# Binding an acyl carrier protein, side chain by side chain

Our target is an acyl carrier protein from Streptomyces, a small protein of the kind that carries growing chains during fatty acid and polyketide synthesis. The site we are looking at is mostly helical, with some loop residues alongside.

Here is the target: MDRDSVTRTGPATGPQHTSAQSTGTEDRLRRVWARLLRHEEIGPDAEFFESGGSSLLASRLLMRVRREFGVELTLEEVYEHRTLRQMAALVDAGAPRAGAAA

And here is our starting minibinder, 81 residues long: SSERIRRRLRRAARRAFRVLRERAGVWRPMLEEMEREFLRDPLAEDAEEMLEDGVRFLKESAPELAPILEAFLNEYRAAVQ

Predicted starting complex, target first:
């Protein structure tokens, strides 16, 4: 850990402090999952489909994420980013689908 | 009676979802699950929300399918009034 005596910018270098806590997006997404899956204890490594999710609930999840975060996920992305943490990271990337990316 | 309404709704659902499945493409598993959940209890408290979420999703993801599900949602609303 090092630090310059006068700088008021961020740390000169060093590992970022991360808590074992979830991110803000992760916390908000957890609440969306909890409402859809109808239980409240969902850890960051919980998998959507092992927690009671289904294709139908995944489609509802996409609609809720679009509404709450302004992010357009696809169903394929939900299948590939199955955990709460993974999905929150995708949401944080802010990857709105402008549609015709192809 | 509610049994009469359930029979009407199950019949309408099978008809609508048959058309949807024939055109569903990648959405077929989701539509099949929606039909199964609906047929399990057509008068479930969450049935309308499930159909509404589906219509909104299809309007964005597969707009040619949305009118079919929306017509069924309208039949549902008329029957449960």
């Amino acid at each position: 850990m090092d630090r310059d005596s006068v700088t008021r910018t961020g740390p000169a270098t060093g590992p970022q402090h991360t808590s074992a806590q979830s991110t803000g997006t992760e916390d908000r997404l957890r609440r969306v999952w909890a409402r859809l899956l109808r239980h409240e204890e969902i850890g960051p490594d919980a998998e959507f489909f092992e927690s009671g999710g289904s294709s139908l609930l995944a489609s509802r999840l996409l609609m809720r994420v679009r509404r709450e975060f302004g992010v357009e996920l696809t169903l394929e992305e939900v299948y590939e980013h199955r955990t709460l943490r993974q999905m929150a990271a995708l949401v944080d990337a802010g990857a709105p689908r402008a549609g015709a990316a192809a | 009676s509610s049994e009469r309404i359930r029979r009407r709704l199950r019949r309408a659902a099978r008809r609508a979802f048959r058309v949807l499945r024939e055109r569903a493409g990648v959405w077929r598993p989701m539509l099949e699950e929606m039909e199964r959940e609906f047929l399990r209890d057509p008068l479930a408290e969450d049935a309308e929300e499930m159909l509404e979420d589906g219509v909104r999703f299809l309007k964005e993801s597969a707009p040619e399918l949305a009118p079919i599900l929306e017509a069924f949602l309208n039949e549902y609303r008329a029957a449960v009034q």

At each step we change the best design so far, which I'll call the template, and compare the variant with it. Every structure and binding effect here is a computed estimate that experiments would have to confirm.

## Positions along the binder's second and third helices

We begin in the binder's second helix with Pro29 to Lys, and predicted binding suffers. Removing a proline often helps a helix, but neither version can be placed reliably on the target, so we have no contacts to explain the result.

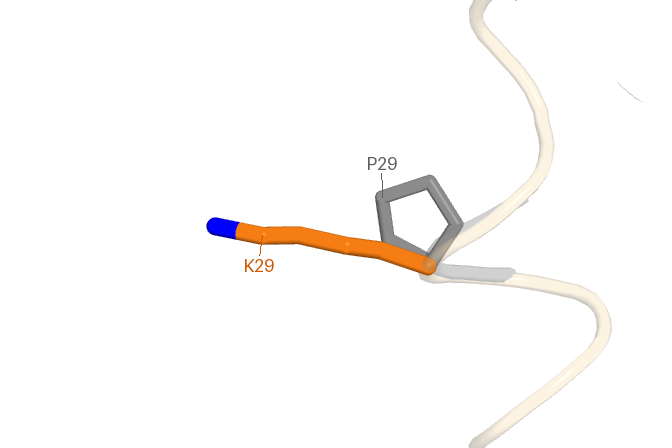
Pro29 to Lys, with the old binder laid onto the new pose, has the old side chain in gray and the new in orange, while target residues, blue in close-ups, are too distant to be drawn. These views use one predicted model apiece and draw its polar contacts as dashes; the description keeps to bonds found in a majority of the models.

Carrying Met34 to Tyr, further along that helix, the design is probably a weaker binder than the template. A flexible side chain becomes a bulky ring, but with the docking uncertain before and after, I can't name a cause.

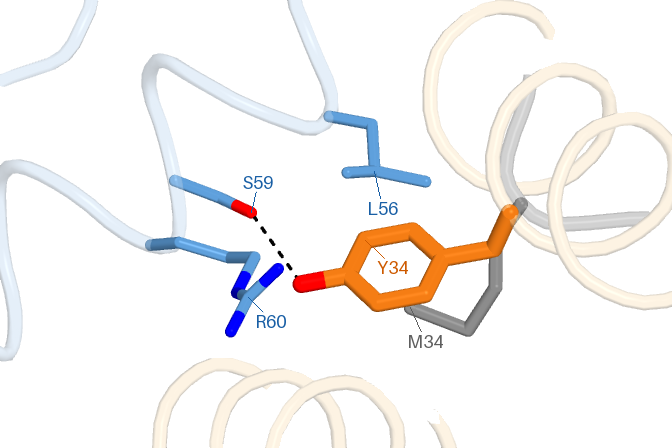
Met34 to Tyr is shown with target Leu56, Ser59 and Arg60.

Next door, Glu33 to Ile is predicted to disfavor binding. We trade an acid for a branched hydrophobic group, and the binder still has no well-defined position.

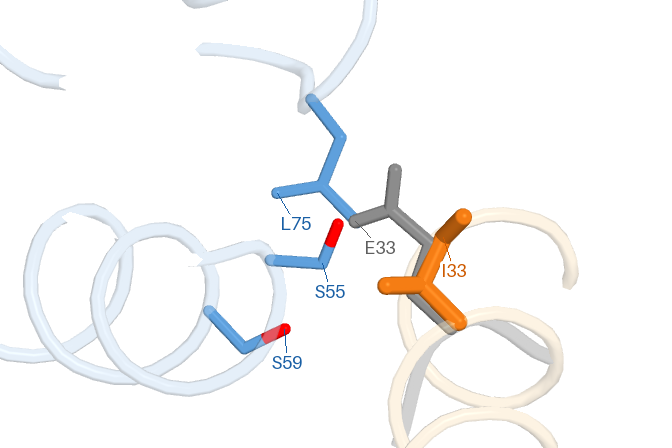
Glu33 to Ile is shown with target Ser55, Ser59 and Leu75, the old binder laid onto the new pose.

Now take Asp53 to Trp, in the third helix. The computed effect on the binder's hold? Looser. A large aromatic ring replaces a small acid, and again neither complex is certain enough to interpret.

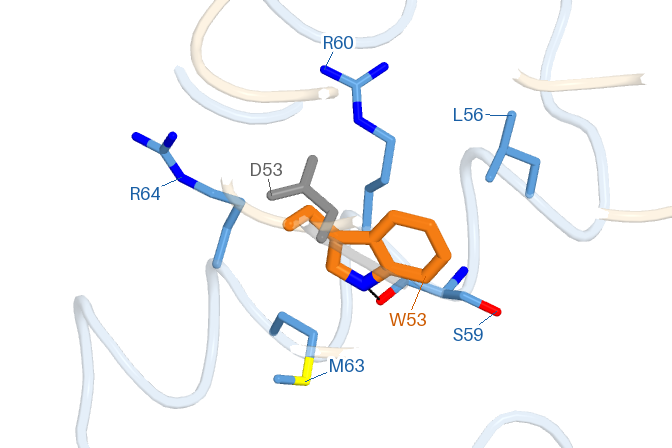
Asp53 to Trp appears among target Leu56, Ser59, Arg60, Met63 and Arg64.

Back in the second helix, the likely effect of Pro29 to Ser together with Glu33 to His is that binding gets weaker. We have no dependable contacts and cannot divide the blame. The starting design remains our template.

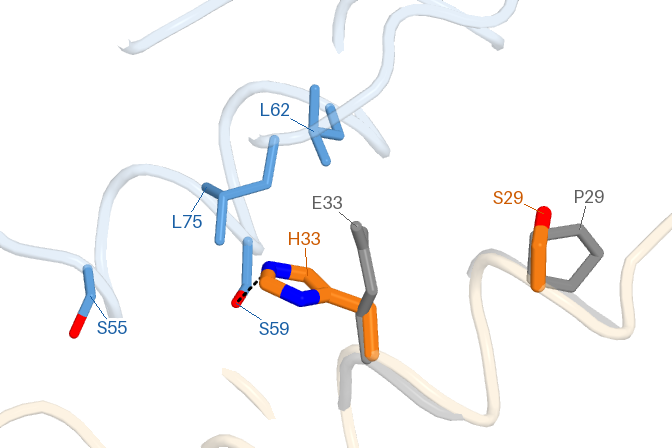
Pro29 to Ser and Glu33 to His appear with target Ser55, Ser59, Leu62 and Leu75, the old binder laid onto the new pose.

## Around the target's Met63 and Arg66

The next step pairs Asp46 to Glu, in a binder loop, with Arg56 to Glu, in the third helix. This variant will presumably bind far more strongly than the template. We now have a complex we can read: binder Glu56 rests against target Met63 and forms salt bridges with target Arg66 and Arg67, while binder Glu46 makes no consistent contact.

My inference is that the old arginine brought positive charge to an already positive patch, and glutamate turns repulsion into attraction. This step alone cannot separate the changes, though, and we carry both forward.

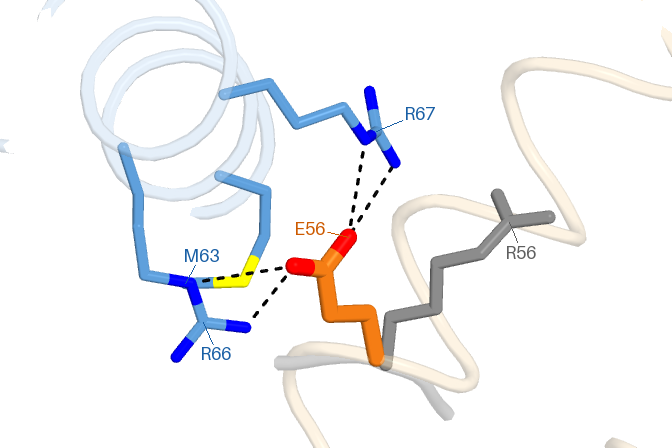
Arg56 to Glu is shown with target Met63, Arg66 and Arg67.

As for Glu56 to Gln in this new template, predicted binding suffers badly. Glutamine is about the same size and still lies against target Met63, but it is neutral, and the salt bridges to target Arg66 and Arg67 disappear. A close approach of like charges, between binder Glu60 and target Glu72, also goes away, evidently without making up the loss. This suggests that the charge at binder position 56 matters, so we keep glutamate.

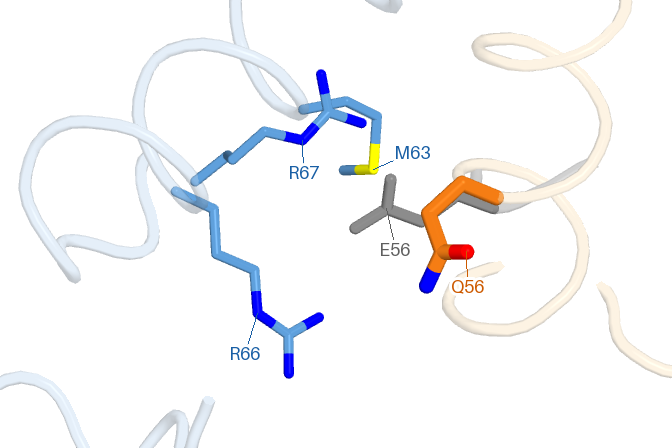
Glu56 to Gln is shown with target Met63, Arg66 and Arg67.

With Glu60 to Leu, a turn further along the third helix, we probably have a stronger binder than the template. The glutamate forms a salt bridge with target Arg66, but it also sits near the negative charge of target Glu72. Leucine gives up the bridge, escapes that repulsion, and nestles against target Met63 and Arg66.

Remember that arginine has a hydrocarbon stem as well as a charged tip. Here, nonpolar contact seems to be worth more than a salt bridge with a like charge beside it. Leu60 joins the template.

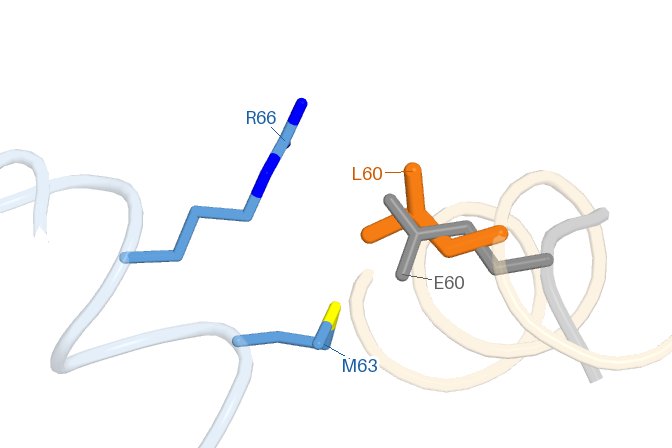
Glu60 to Leu appears beside target Met63 and Arg66.

Combining Met30 to Tyr in the second helix with Glu56 to Arg in the third is predicted to disfavor binding heavily. In the template, binder Met30 touches target Leu56, while binder Glu56 touches target Met63 and pairs with Arg66. The variant has no trustworthy placement, and either change could contribute.

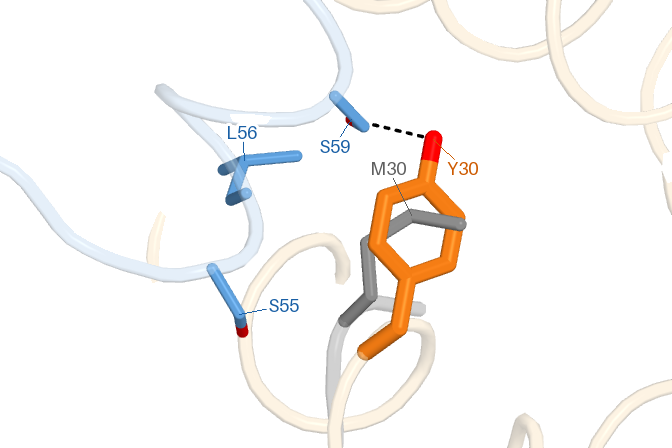
Met30 to Tyr is shown with target Ser55, Leu56 and Ser59.

Now consider Glu56 to Arg alone. The modelled hold on the target? Much looser. Arginine keeps the contact with target Met63, but loses the bridge to target Arg66 and puts its positive charge near target Arg67. So glutamine and arginine both preserve the packing and both fare far worse, which points to the negative charge as the useful feature. It also supports a real contribution from Glu56 in the earlier pairing with Glu46.

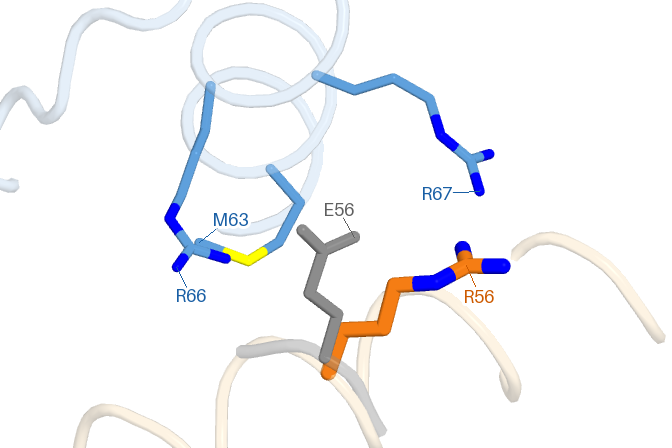
Glu56 to Arg is shown with target Met63, Arg66 and Arg67.

## The face spanning target Ser54 to Arg66

The likely effect of Glu49 to Lys plus Leu60 to Ala, both in the binder's third helix, is that binding gets much weaker. In the template, Glu49 forms a salt bridge with target Arg64, and Leu60 covers target Met63 and Arg66. The variant no longer docks convincingly. Reversing a charge and trimming a hydrophobic side chain are both plausible costs, but we cannot apportion them.

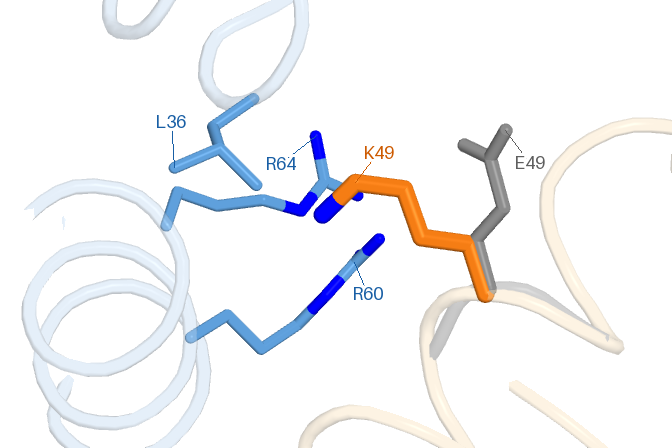
Glu49 to Lys, laid onto the template's pose, appears with target Leu36, Arg60 and Arg64.

In the same helix, the variant with Met50 to Asp and Glu56 to Trp will presumably bind far more weakly than the template. Binder Met50 had been lying against target Arg60, with binder Glu56 meeting target Met63 and bridging to Arg66, and now the whole arrangement is uncertain. You might expect an aspartate to suit that Arg60, but we can't judge it separately, because the accompanying change removes an acid that already appears important.

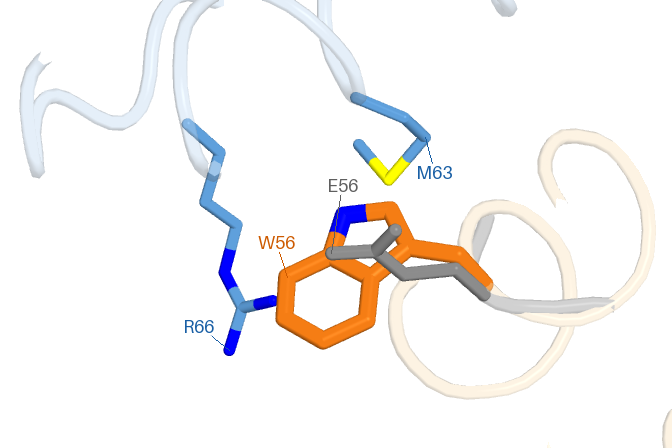
Glu56 to Trp, laid onto the template's pose, appears with target Met63 and Arg66.

When it comes to Met30 to Lys, in the second helix, computed binding suffers greatly. Methionine sits against target Leu56. Lysine instead makes hydrogen bonds to target Ser55 and Ser59 and leans on that Ser59, while nearby, binder Trp27 loses its contact with target Leu75. Apparently the new hydrogen bonds don't pay for the lost hydrophobic packing. That would make chemical sense, since polar groups can already bond to water before the proteins meet.

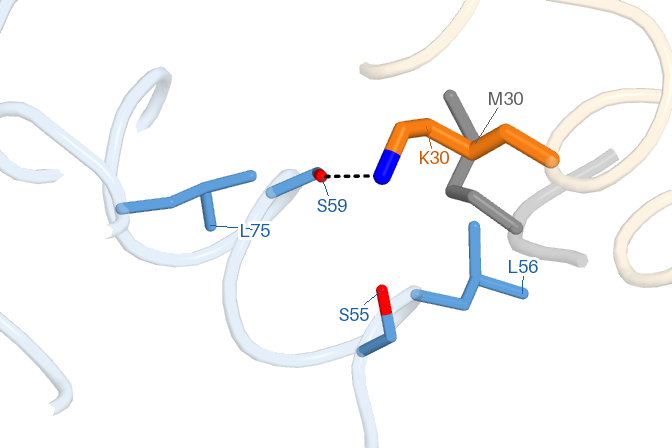
Met30 to Lys is shown with target Ser55, Leu56, Ser59 and Leu75.

Carrying Met50 to Phe and Asp53 to Tyr in its third helix, the design is probably a much weaker binder than the template. Binder Met50 contacts target Arg60, and binder Asp53 lies against target Arg60 and Arg64, forming salt bridges with them. With aromatic rings at these positions, no clear binding mode emerges. Lost charge or added bulk could be responsible, and this step doesn't tell us what phenylalanine would do alone.

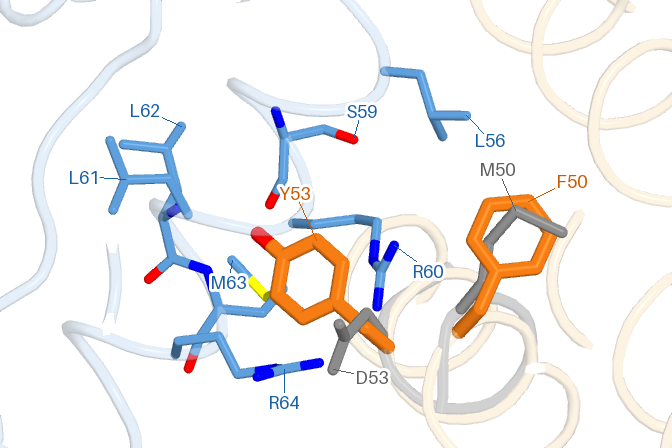
Met50 to Phe and Asp53 to Tyr, laid onto the template's pose, appear with target residues including Leu56, Arg60, Met63 and Arg64.

Glu33 to Trp, on the binding face of the second helix, is expected to disfavor binding sharply. In the template, this glutamate makes hydrogen bonds to target Ser54 and the backbone of target Leu56, and it also rests against that leucine. Tryptophan cannot accept hydrogen bonds as a carboxylate does, and the variant's position becomes doubtful. I infer that this spot favors a slender acceptor. Isoleucine also fared worse here, though in a design whose contacts we couldn't read.

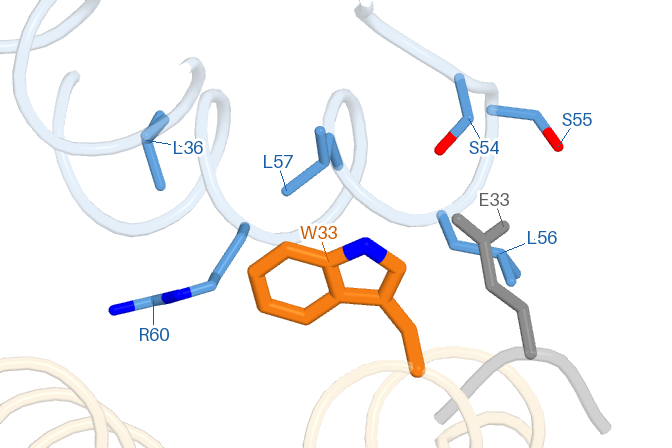
Glu33 to Trp is shown with target residues including Ser54, Ser55, Leu56 and Leu57.

Take Asp53 to Trp again, this time in the current template. The predicted hold? Far looser. We remove the acid that fits against target Arg60 and Arg64 and pairs with their charges, and we get no reliable complex in return. Aromatic rings can stack on arginines, but nothing here suggests that stacking replaces the salt bridges.

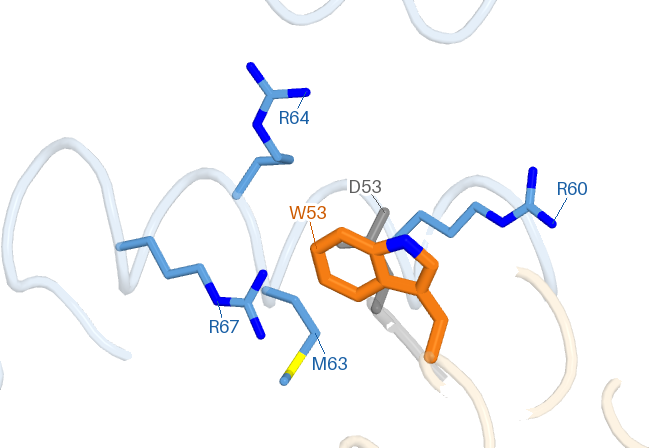
Asp53 to Trp is shown with target Arg60, Met63, Arg64 and Arg67.

The likely effect of Asp53 to Tyr on its own is that binding gets much weaker. Tyrosine offers a hydroxyl but no negative charge for target Arg60 and Arg64, and the docking is again unresolved. So this change is costly even without Phe50 beside it. Both replacements tried at binder position 53 are large as well as neutral, so we cannot separate size from charge.

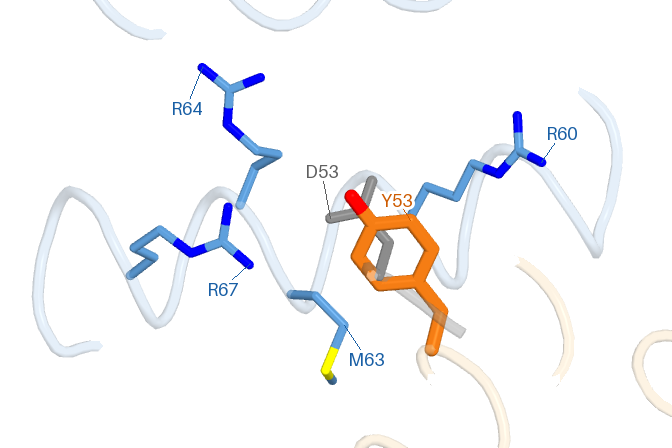
Asp53 to Tyr is shown with target Arg60, Met63, Arg64 and Arg67.

## The interface as a whole

The best design overall carries Asp46 to Glu, Arg56 to Glu and Glu60 to Leu. It is predicted to bind far better than the start, with a confidently modelled interface.

Here is its sequence: SSERIRRRLRRAARRAFRVLRERAGVWRPMLEEMEREFLRDPLAEEAEEMLEDGVEFLKLSAPELAPILEAFLNEYRAAVQ

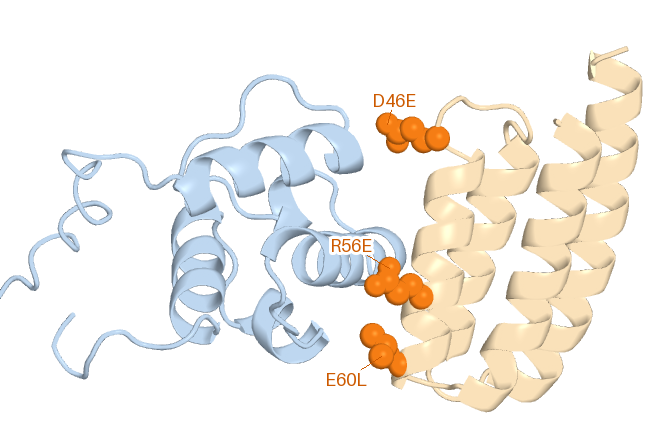
The whole final complex has the target in pale blue and the binder in pale orange, with side chains that differ from the start as orange spheres.

So what does this target want? The predictions favor acids facing its arginines: binder Glu56 at target Arg66, Asp53 at target Arg60 and Arg64, and Glu49 at target Arg64. In the final model, binder Glu46 also reaches target Arg38. The case is strongest for positions 53 and 56, since 46 and 49 are never changed alone.

They also favor hydrophobic side chains around those charges. Binder Leu60 meets target Met63 and Arg66, and binder Met30 meets target Leu56, each supported by a single change. On less direct evidence, binder Trp27 covers target Leu75, Met34 covers target Leu56, Met50 covers target Arg60, and Phe57 covers target Ser59 and Met63. At binder position 33, they favor a glutamate that hydrogen bonds to target Ser54 and the nearby backbone.

What the predictions advise against in the binder is a neutral or positive residue at 56, a bulky ring at 33 or 53, and lysine at 30. And even on this arginine-rich surface, they prefer leucine to an acid at 60, where the target's own Glu72 lies close by.